A helical minibinder against a bacterial PIN domain

An arginine projects from a loop of the target, a bacterial PIN domain-containing protein, offering a partner both a positive charge and a long hydrocarbon stem. Beside it lie helices bearing small, uncharged side chains and further arginines. The effects described here, structures and outcomes alike, are computed by a predictive model and may not match real binding.

Target sequence: MRVVFDTNIYVSAFGIPGGRAEEAYLGALRGRFELFTSVPILTETATVLQSKFDWAEEKTRELVQAISRVAIVVRTTSRLRVVEDEPDNRILECAVHAHADFIVTGDRHLLILGNYKGVQLIRLTDFLELLAGTE

Starting design: DEDEDESRRRLLRLAIQVLVDVLAVKFGLSEEDMEKLAKVLEKSAENYRSSSFDFADAVFEIADEDDFEYLLRRFARRRRKQ

The two are predicted to dock like this:
């Protein structure tokens, strides 16, 4: 099962530990699914953590390295303009290049799409239920 | 304008740092090699200018070339000889 996380999944997992986002990330760490990401997604994650959570540069770098050990970092070579929010387009690009089965997101604009080029857009809670059902 | 250019430069530095951290995990780079890599990527990125230029992807495109891995090994070897 090939999965891409929206930026806010990473922000929630590491900014507010003990929640469902951290549970999903730990699933990837434990090899329950293949997690894919990209430099644009990691860059936006770092931006949000620094600006909204006041993370120091060193802490942000450690996080990027930790995620890079768990996830497969794919290259995106095309610029999608599917939605108006450019960070959301970076999520879709990553998922298409990774041949992902799911994008896990809480963003209404992505969830309204439902499916993009065979990639399903799914809520975090629905993803965790799906993961539990496949055991 | 000045605010837009400053924001683009800040995003550029962050994207390069993210890429360096990703590649450092992949190739086991030292802190010194990471600094050299960042400077090479920053210089290379100056040559990619367009109105639709997304800096993170341009940096990725540069970094995936065989010349990039050669430069990494070259910097490591030169340090030992000095």
């Amino acid at each position: 099962m090939r999965v891409v996380f929206d930026t806010n999944i990473y922000v929630s997992a590491f900014g507010i530990p003990g929640g469902r986002a951290e549970e999903a990330y730990l699933g990837a760490l434990r090899g329950r699914f293949e997690l894919f990401t990209s430099v644009p997604i990691l860059t936006e994650t770092a931006t949000v953590l620094q600006s909204k959570f006041d993370w120091a540069e060193e802490k942000t770098r450690e996080l990027v390295q930790a995620i890079s050990r768990v996830a497969i970092v794919v290259r995106t070579t095309s610029r999608l303009r599917v939605v108006e929010d450019e960070p959301d387009n970076r999520i879709l690009e990553c998922a298409v290049h990774a041949h992902a089965d799911f994008i896990v997101t809480g963003d209404r604009h992505l969830l309204i799409l439902g499916n993009y080029k065979g990639v399903q857009l799914i809520r975090l809670t629905d993803f965790l239920e799906l993961l539990a059902g496949t055991e | 304008d000045e605010d837009e250019d400053e924001s683009r430069r800040r995003l550029l530095r962050l994207a390069i740092q993210v890429l360096v951290d990703v590649l450092a995990v992949k190739f086991g780079l030292s802190e010194e090699d990471m600094e050299k890599l960042a400077k090479v990527l920053e210089k290379s990125a100056e040559n990619y200018r367009s109105s639709s230029f997304d800096f993170a992807d341009a940096v990725f495109e540069i970094a995936d070339e065989d010349d990039f891995e050669y430069l990494l090994r070259r910097f490591a070897r030169r340090r030992r000889k000095q």

That arginine is the target's Arg75. The 82-residue binder meets it with Phe60 and Asp64 from its third helix, while its Asp57 pairs with target Arg79. The binder's first helix lays Leu14, Val18, Asp21 and Val25 along the target's helices. Each candidate carries substitutions in the binder and is compared with the current lead, initially the starting design.

Val18→Met + Val25→Trp is predicted to destabilize the complex severely. Val18 normally nestles among the target's Val39, Leu42, Thr43 and Val64, and Val25 lies against its Gln65, Ser68 and Arg69. The candidate yields no reliable pose, perhaps because one or both larger side chains cannot fit.

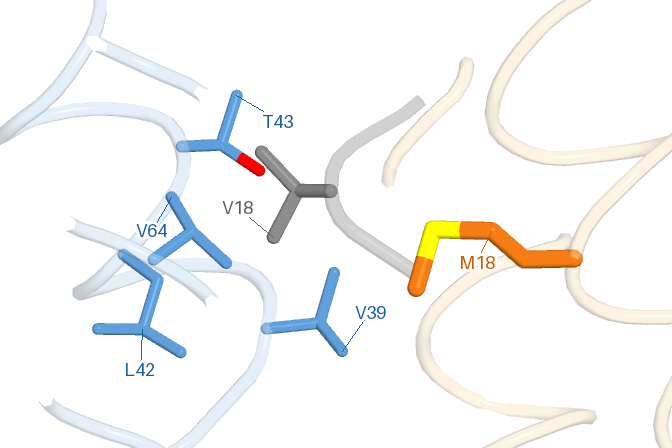
Val18→Met overlaid on the earlier pose near target Val39, Leu42, Thr43 and Val64, with the old side chain gray, the new one orange and the target's residues blue. Here and below, any dashes link polar atoms that lie close in one sampled model; the description keeps to bonds found in a majority of the models.

Leu12→Asn leaves predicted binding about the same. Neither side chain keeps contact with the target, which probably explains why a polar amide can replace a hydrocarbon here.

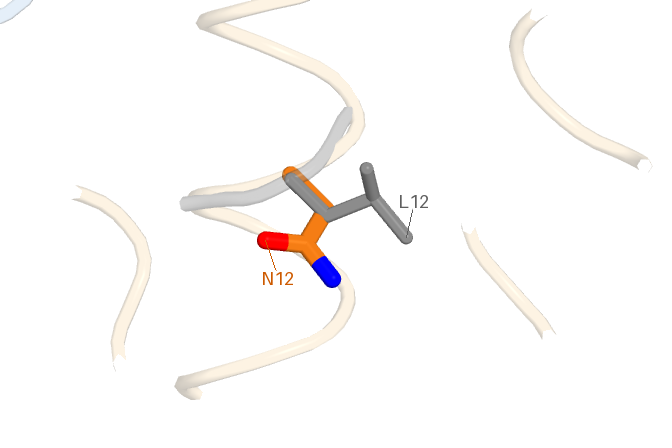
Leu12→Asn, with no target residue close enough to be drawn.

Phe60→Tyr + Glu61→Leu also performs on a par with the current lead in silico. Phenylalanine touches target Val39, Pro40, Val73 and Arg75, whereas tyrosine retains only Val39. Leucine trades the glutamate's faint contact with target Arg75 for packing against Thr77. The substitutions may offset each other, or the ring's contacts may be worth little.

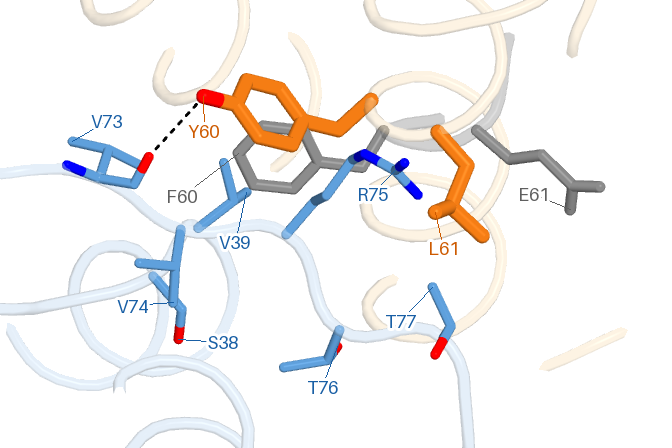
Phe60→Tyr + Glu61→Leu beside target Val39, Val73, Arg75 and Thr77.

Asp21→Gly + Leu41→Ala gives a poorer predicted binder. Asp21 packs against target Arg61, Val64 and Gln65, forming a salt bridge with the arginine and a hydrogen bond with the glutamine; glycine only grazes this surface. The binder's Gln17 also leaves target Arg61. Lost packing and glycine's low helix propensity are plausible causes, though shrinking Leu41, away from the interface, could weaken the binder's fold.

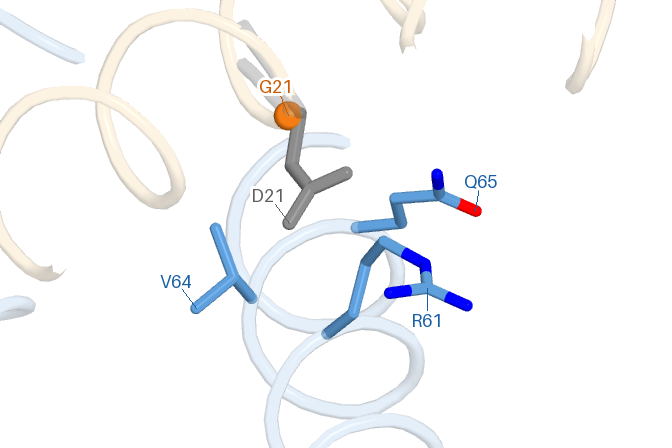
Asp21→Gly facing target Arg61, Val64 and Gln65.

With Leu19→Ile + Glu61→Asp, the predicted stability of the complex is essentially unchanged. Isoleucine rests more fully on target Val39 than leucine does, and the shorter acid loses a marginal contact with target Arg75. Both are conservative exchanges at the fringe of the interface.

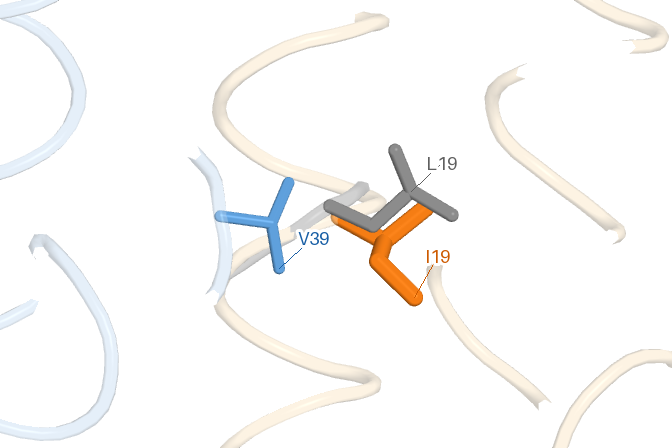
Leu19→Ile next to target Val39.

Asp21→Glu + Glu31→Trp underperforms in silico. Glutamate preserves the aspartate's packing, salt bridge and hydrogen bond, and position 31 stays clear of the target. The binder's Gln17 again loses target Arg61, but the contacts otherwise offer little explanation.

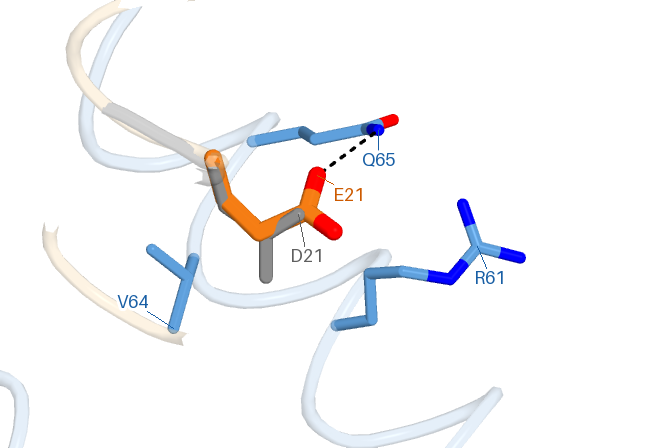
Asp21→Glu with target Arg61, Val64 and Gln65.

Phe60→Leu is predicted to stabilize the complex, and this candidate becomes the current lead. Leucine keeps only target Arg75 from the ring's former partners. Farther along the helix, however, the binder's Phe53 now packs against target Thr43 and Arg90 and makes a backbone hydrogen bond with Arg79. The smaller side chain apparently lets the third helix settle differently, so that the benefit arises at a distance.

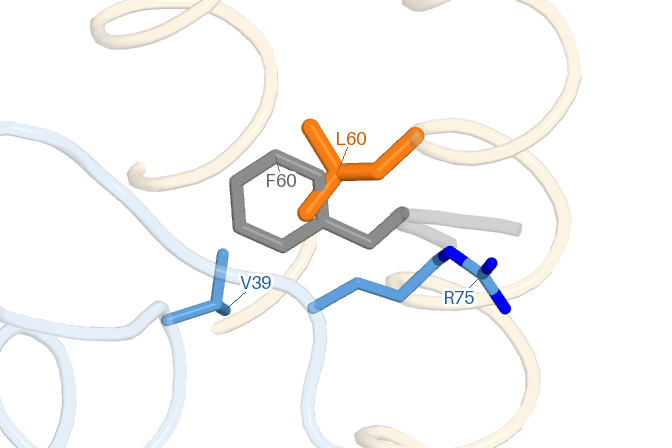
Phe60→Leu near target Val39 and Arg75, with the old binder overlaid on the new pose.

Leu19→Arg + Glu61→Leu is a far poorer predicted binder. Arginine presses on target Val39, leucine gives up the glutamate's contact with Arg75, and the binder's Phe53 loses target Pro40, Thr43 and Arg79. Since Leu61 is tolerated in an earlier pairing, suspicion falls on placing a charge against a nonpolar valine, although the background has changed too.

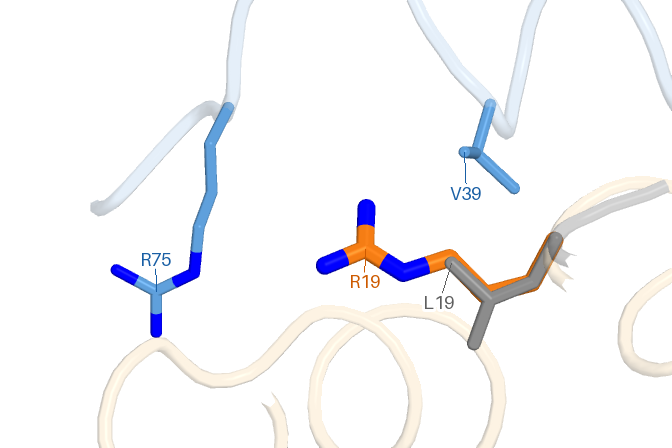
Leu19→Arg near target Val39 and Arg75.

Asp57→Arg underperforms drastically in silico. The aspartate lies against target Arg75 and Thr76, accepts a hydrogen bond from the Thr76 backbone and forms a salt bridge with Arg79. With arginine there is no dependable pose, consistent with repulsion when a long cation replaces an acid between two positive charges.

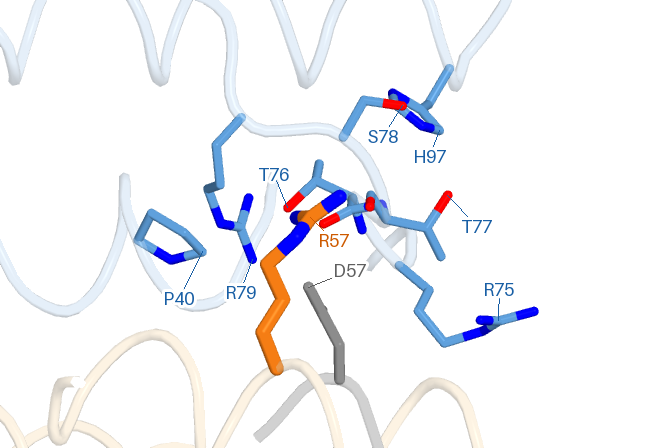
Asp57→Arg overlaid on the earlier pose, near target Arg75, Thr76 and Arg79.

Leu19→Val + Leu60→Met neither stabilizes nor destabilizes the modelled complex appreciably. Both new side chains pack on target Val39, and methionine retains Arg75. The binder's Asp57 slips away from target Arg75 and Thr76, so added nonpolar contact may balance a loss at the loop. Leu60 stays.

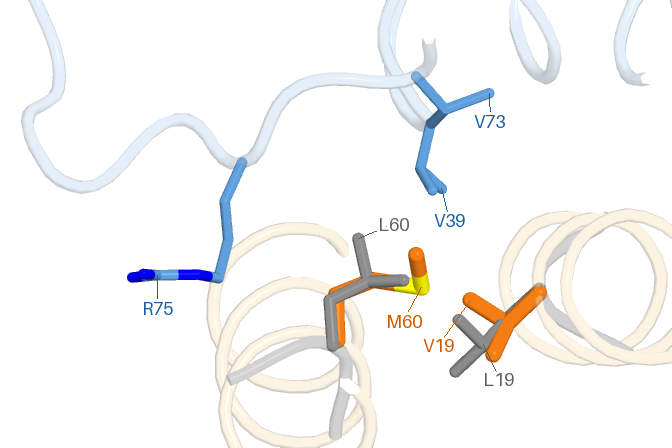
Leu60→Met + Leu19→Val beside target Val39, Val73 and Arg75.

For Val25→Met + Asp64→Ser, the prediction is a greatly destabilized complex. Methionine keeps the valine's partners, target Gln65, Ser68 and Arg69, and serine, like aspartate in the current lead, only brushes Arg75. The binder's Phe53 loses target Arg90. These small shifts do not account for so large an effect; crowding at position 25 or the removal of a negative charge near Arg75 could contribute.

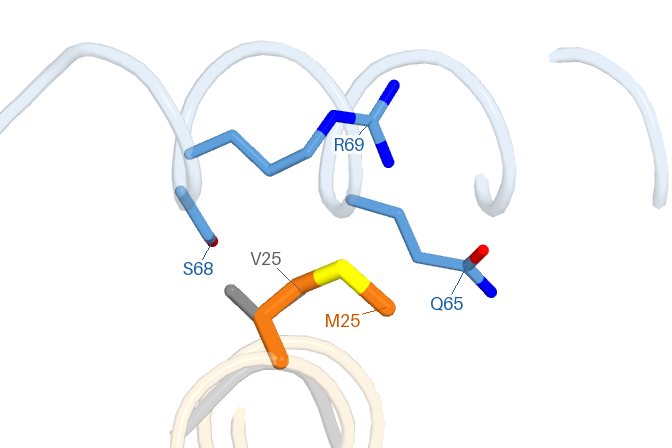
Val25→Met against target Gln65, Ser68 and Arg69.

Leu14→Arg + Leu60→Asn underperforms the current lead in silico. Arginine keeps the packing on target Thr43, Ala46 and Thr47 and adds hydrogen bonds to Thr47 and Gln50, while asparagine leaves Arg75 to hydrogen-bond with Thr76. The pose shifts, however, and the binder's Phe53 parts from target Pro40, Thr43 and Arg79. The new polar bonds seem a poor exchange for that seating.

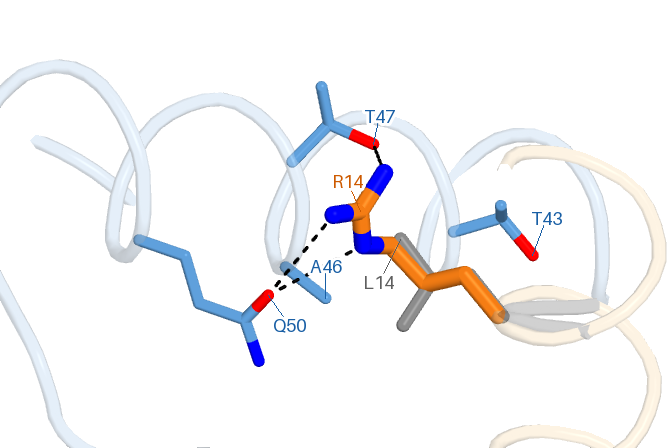
Leu14→Arg with target Thr43, Ala46, Thr47 and Gln50.

A poorer predicted binder results from Leu14→Thr + Phe53→Ile. Threonine scarcely reaches the leucine's patch of target Thr43, Ala46 and Thr47. Isoleucine holds none of the phenylalanine's contacts with target Pro40, Thr43, Arg79 and Arg90, and the binder's Asp57 loses Arg75 and Thr76. Both replacements may be too short, though their effects cannot be separated.

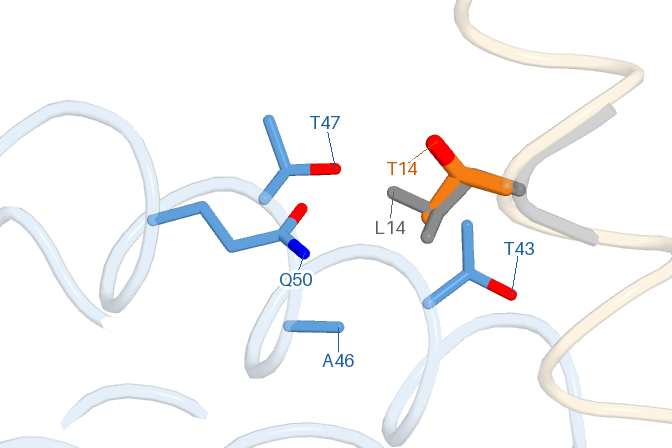
Leu14→Thr opposite target Thr43, Ala46, Thr47 and Gln50.

Gln17→Phe + Asp21→Pro matches the current lead in silico. Phenylalanine gives up a hydrogen bond to target Glu57 but spreads over the target's Glu57, Thr60 and Arg61. Proline retains the aspartate's packing without its polar bonds, and the binder's Leu14 lifts off its patch. Despite proline's tendency to disturb helices, neither the salt bridge nor the Leu14 contacts appear indispensable here, possibly because the aromatic ring compensates.

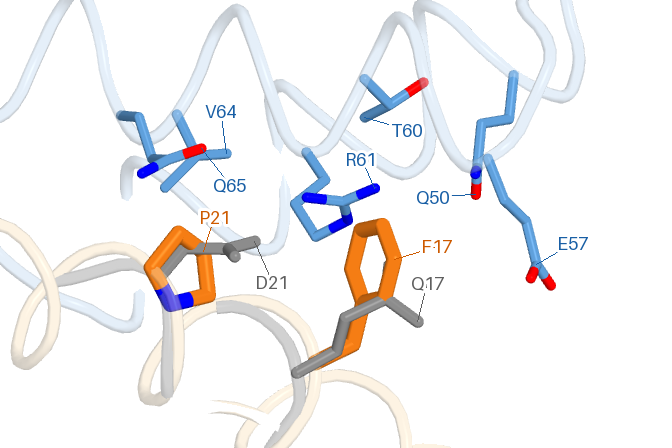
Asp21→Pro + Gln17→Phe beside target Glu57, Thr60, Arg61, Val64 and Gln65.

Ala15→His + Glu61→Asp is predicted to destabilize the complex. Histidine bears on target Thr43, which alanine only skims, and aspartate gains a salt bridge with Arg75. Meanwhile the binder's Phe53 loses target Thr43, its Val18 loses Val39 and its Asp57 loses Arg75. The bulky imidazole may be wedging its neighbors away.

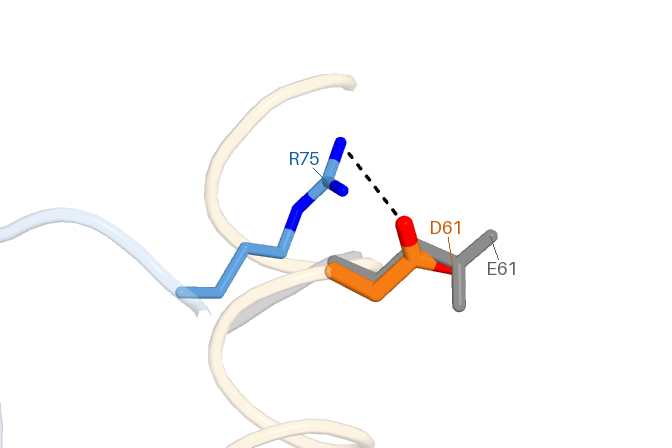
Glu61→Asp next to target Arg75.

Val18→Asn produces a much poorer predicted binder. The valine's nonpolar contacts around target Leu42 and Thr43 give way to a complex with no credible pose. Asparagine is similar in size, so the likely penalty is burying an amide where it finds few hydrogen-bonding partners.

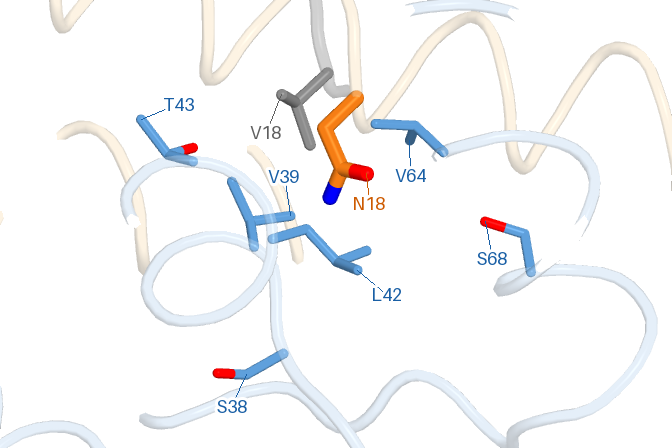
Val18→Asn overlaid on the earlier pose, among target Val39, Leu42, Thr43 and Val64.

Gln17→Trp + Met34→Gln makes little difference to predicted binding. Tryptophan keeps target Arg61 but drops target Glu57, while the new glutamine hydrogen-bonds to the target's Arg61 and Gln65, which methionine hardly reaches. Polar bonds at an exposed rim compete with water and may bring little net gain.

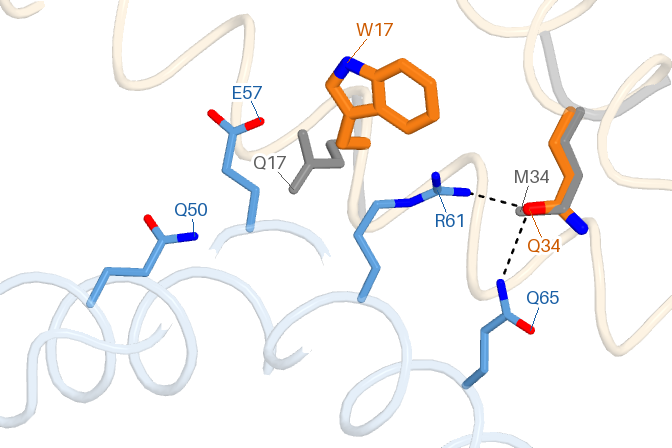
Gln17→Trp + Met34→Gln near target Glu57, Arg61 and Gln65.

Ala56→Ile + Glu61→Gln is about as good a predicted binder as the current lead. The new side chains keep their predecessors' partners, target Val39 and Arg75 respectively. The binder's Phe53 loses target Arg90 and its Asp57 loses Thr76, suggesting that these particular contacts, and the charge at position 61, are negotiable.

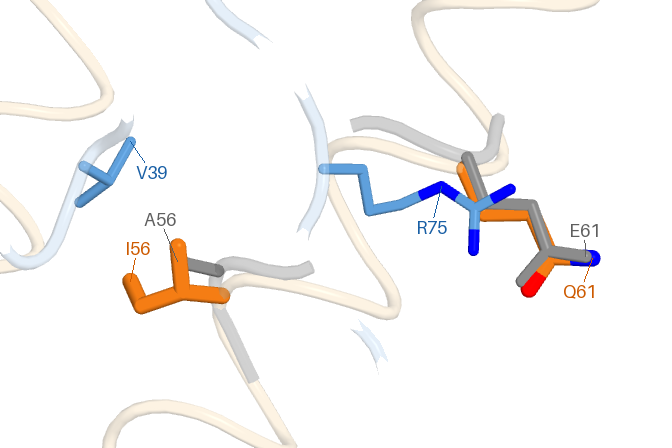
Glu61→Gln + Ala56→Ile with target Val39 and Arg75.

Ala15→Val + Lys36→Arg outperforms the current lead in silico and replaces it. Valine, like alanine, only skims target Val39 and Thr43, position 36 has no lasting target contact, and the binder's Val18 loses target Val64. The contacts do not explain the gain, which could come from either substitution.

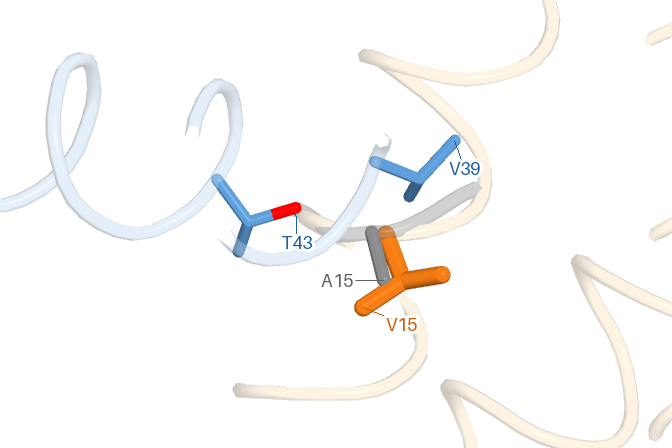
Ala15→Val near target Val39 and Thr43.

The best design overall therefore carries Ala15→Val + Lys36→Arg + Phe60→Leu. It is a far better predicted binder than the starting design, and its interface is modelled with confidence.

Final design: DEDEDESRRRLLRLVIQVLVDVLAVKFGLSEEDMERLAKVLEKSAENYRSSSFDFADAVLEIADEDDFEYLLRRFARRRRKQ

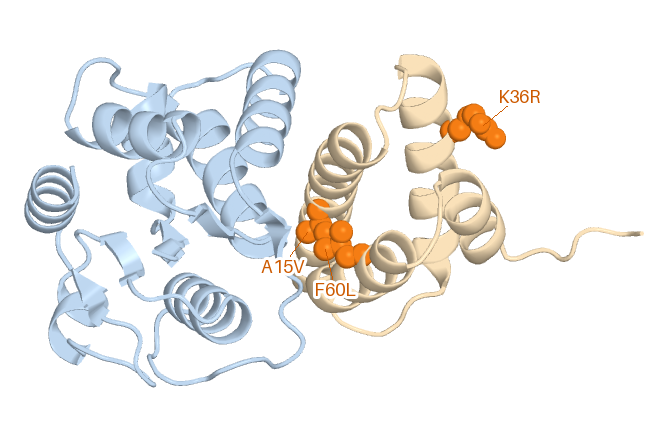
The final complex, with the target pale blue, the binder pale orange and side chains that differ from the start as orange spheres.

The predictions favor a binder that pairs compact nonpolar packing on this target's helices with acids along its arginine-rich loop. In the binder's first helix, they favor valine at 18 against target Leu42 and Thr43, with Leu14, Val22 and Val25 continuing the packing and a small residue at 15. Asp21 complements target Arg61 and Gln65, though its charge can be spared in at least one pairing, and position 17 accepts aromatic rings.

In the third helix, they favor an aliphatic side chain such as leucine at 60 against target Arg75, phenylalanine at 53 against Pro40 and Thr43, and aspartate at 57 facing Arg79. The binder's Asp54 and Asp64 add salt bridges to target Arg79 and Arg75, respectively. The clearest things to avoid are a polar amide at 18 and a positive charge at 57. On the weaker evidence of paired substitutions, the predictions also disfavor bulk at 15, 18 and 25, arginine at 19, glycine at 21, and new polar bonds gained at the price of unseating the binder's Phe53.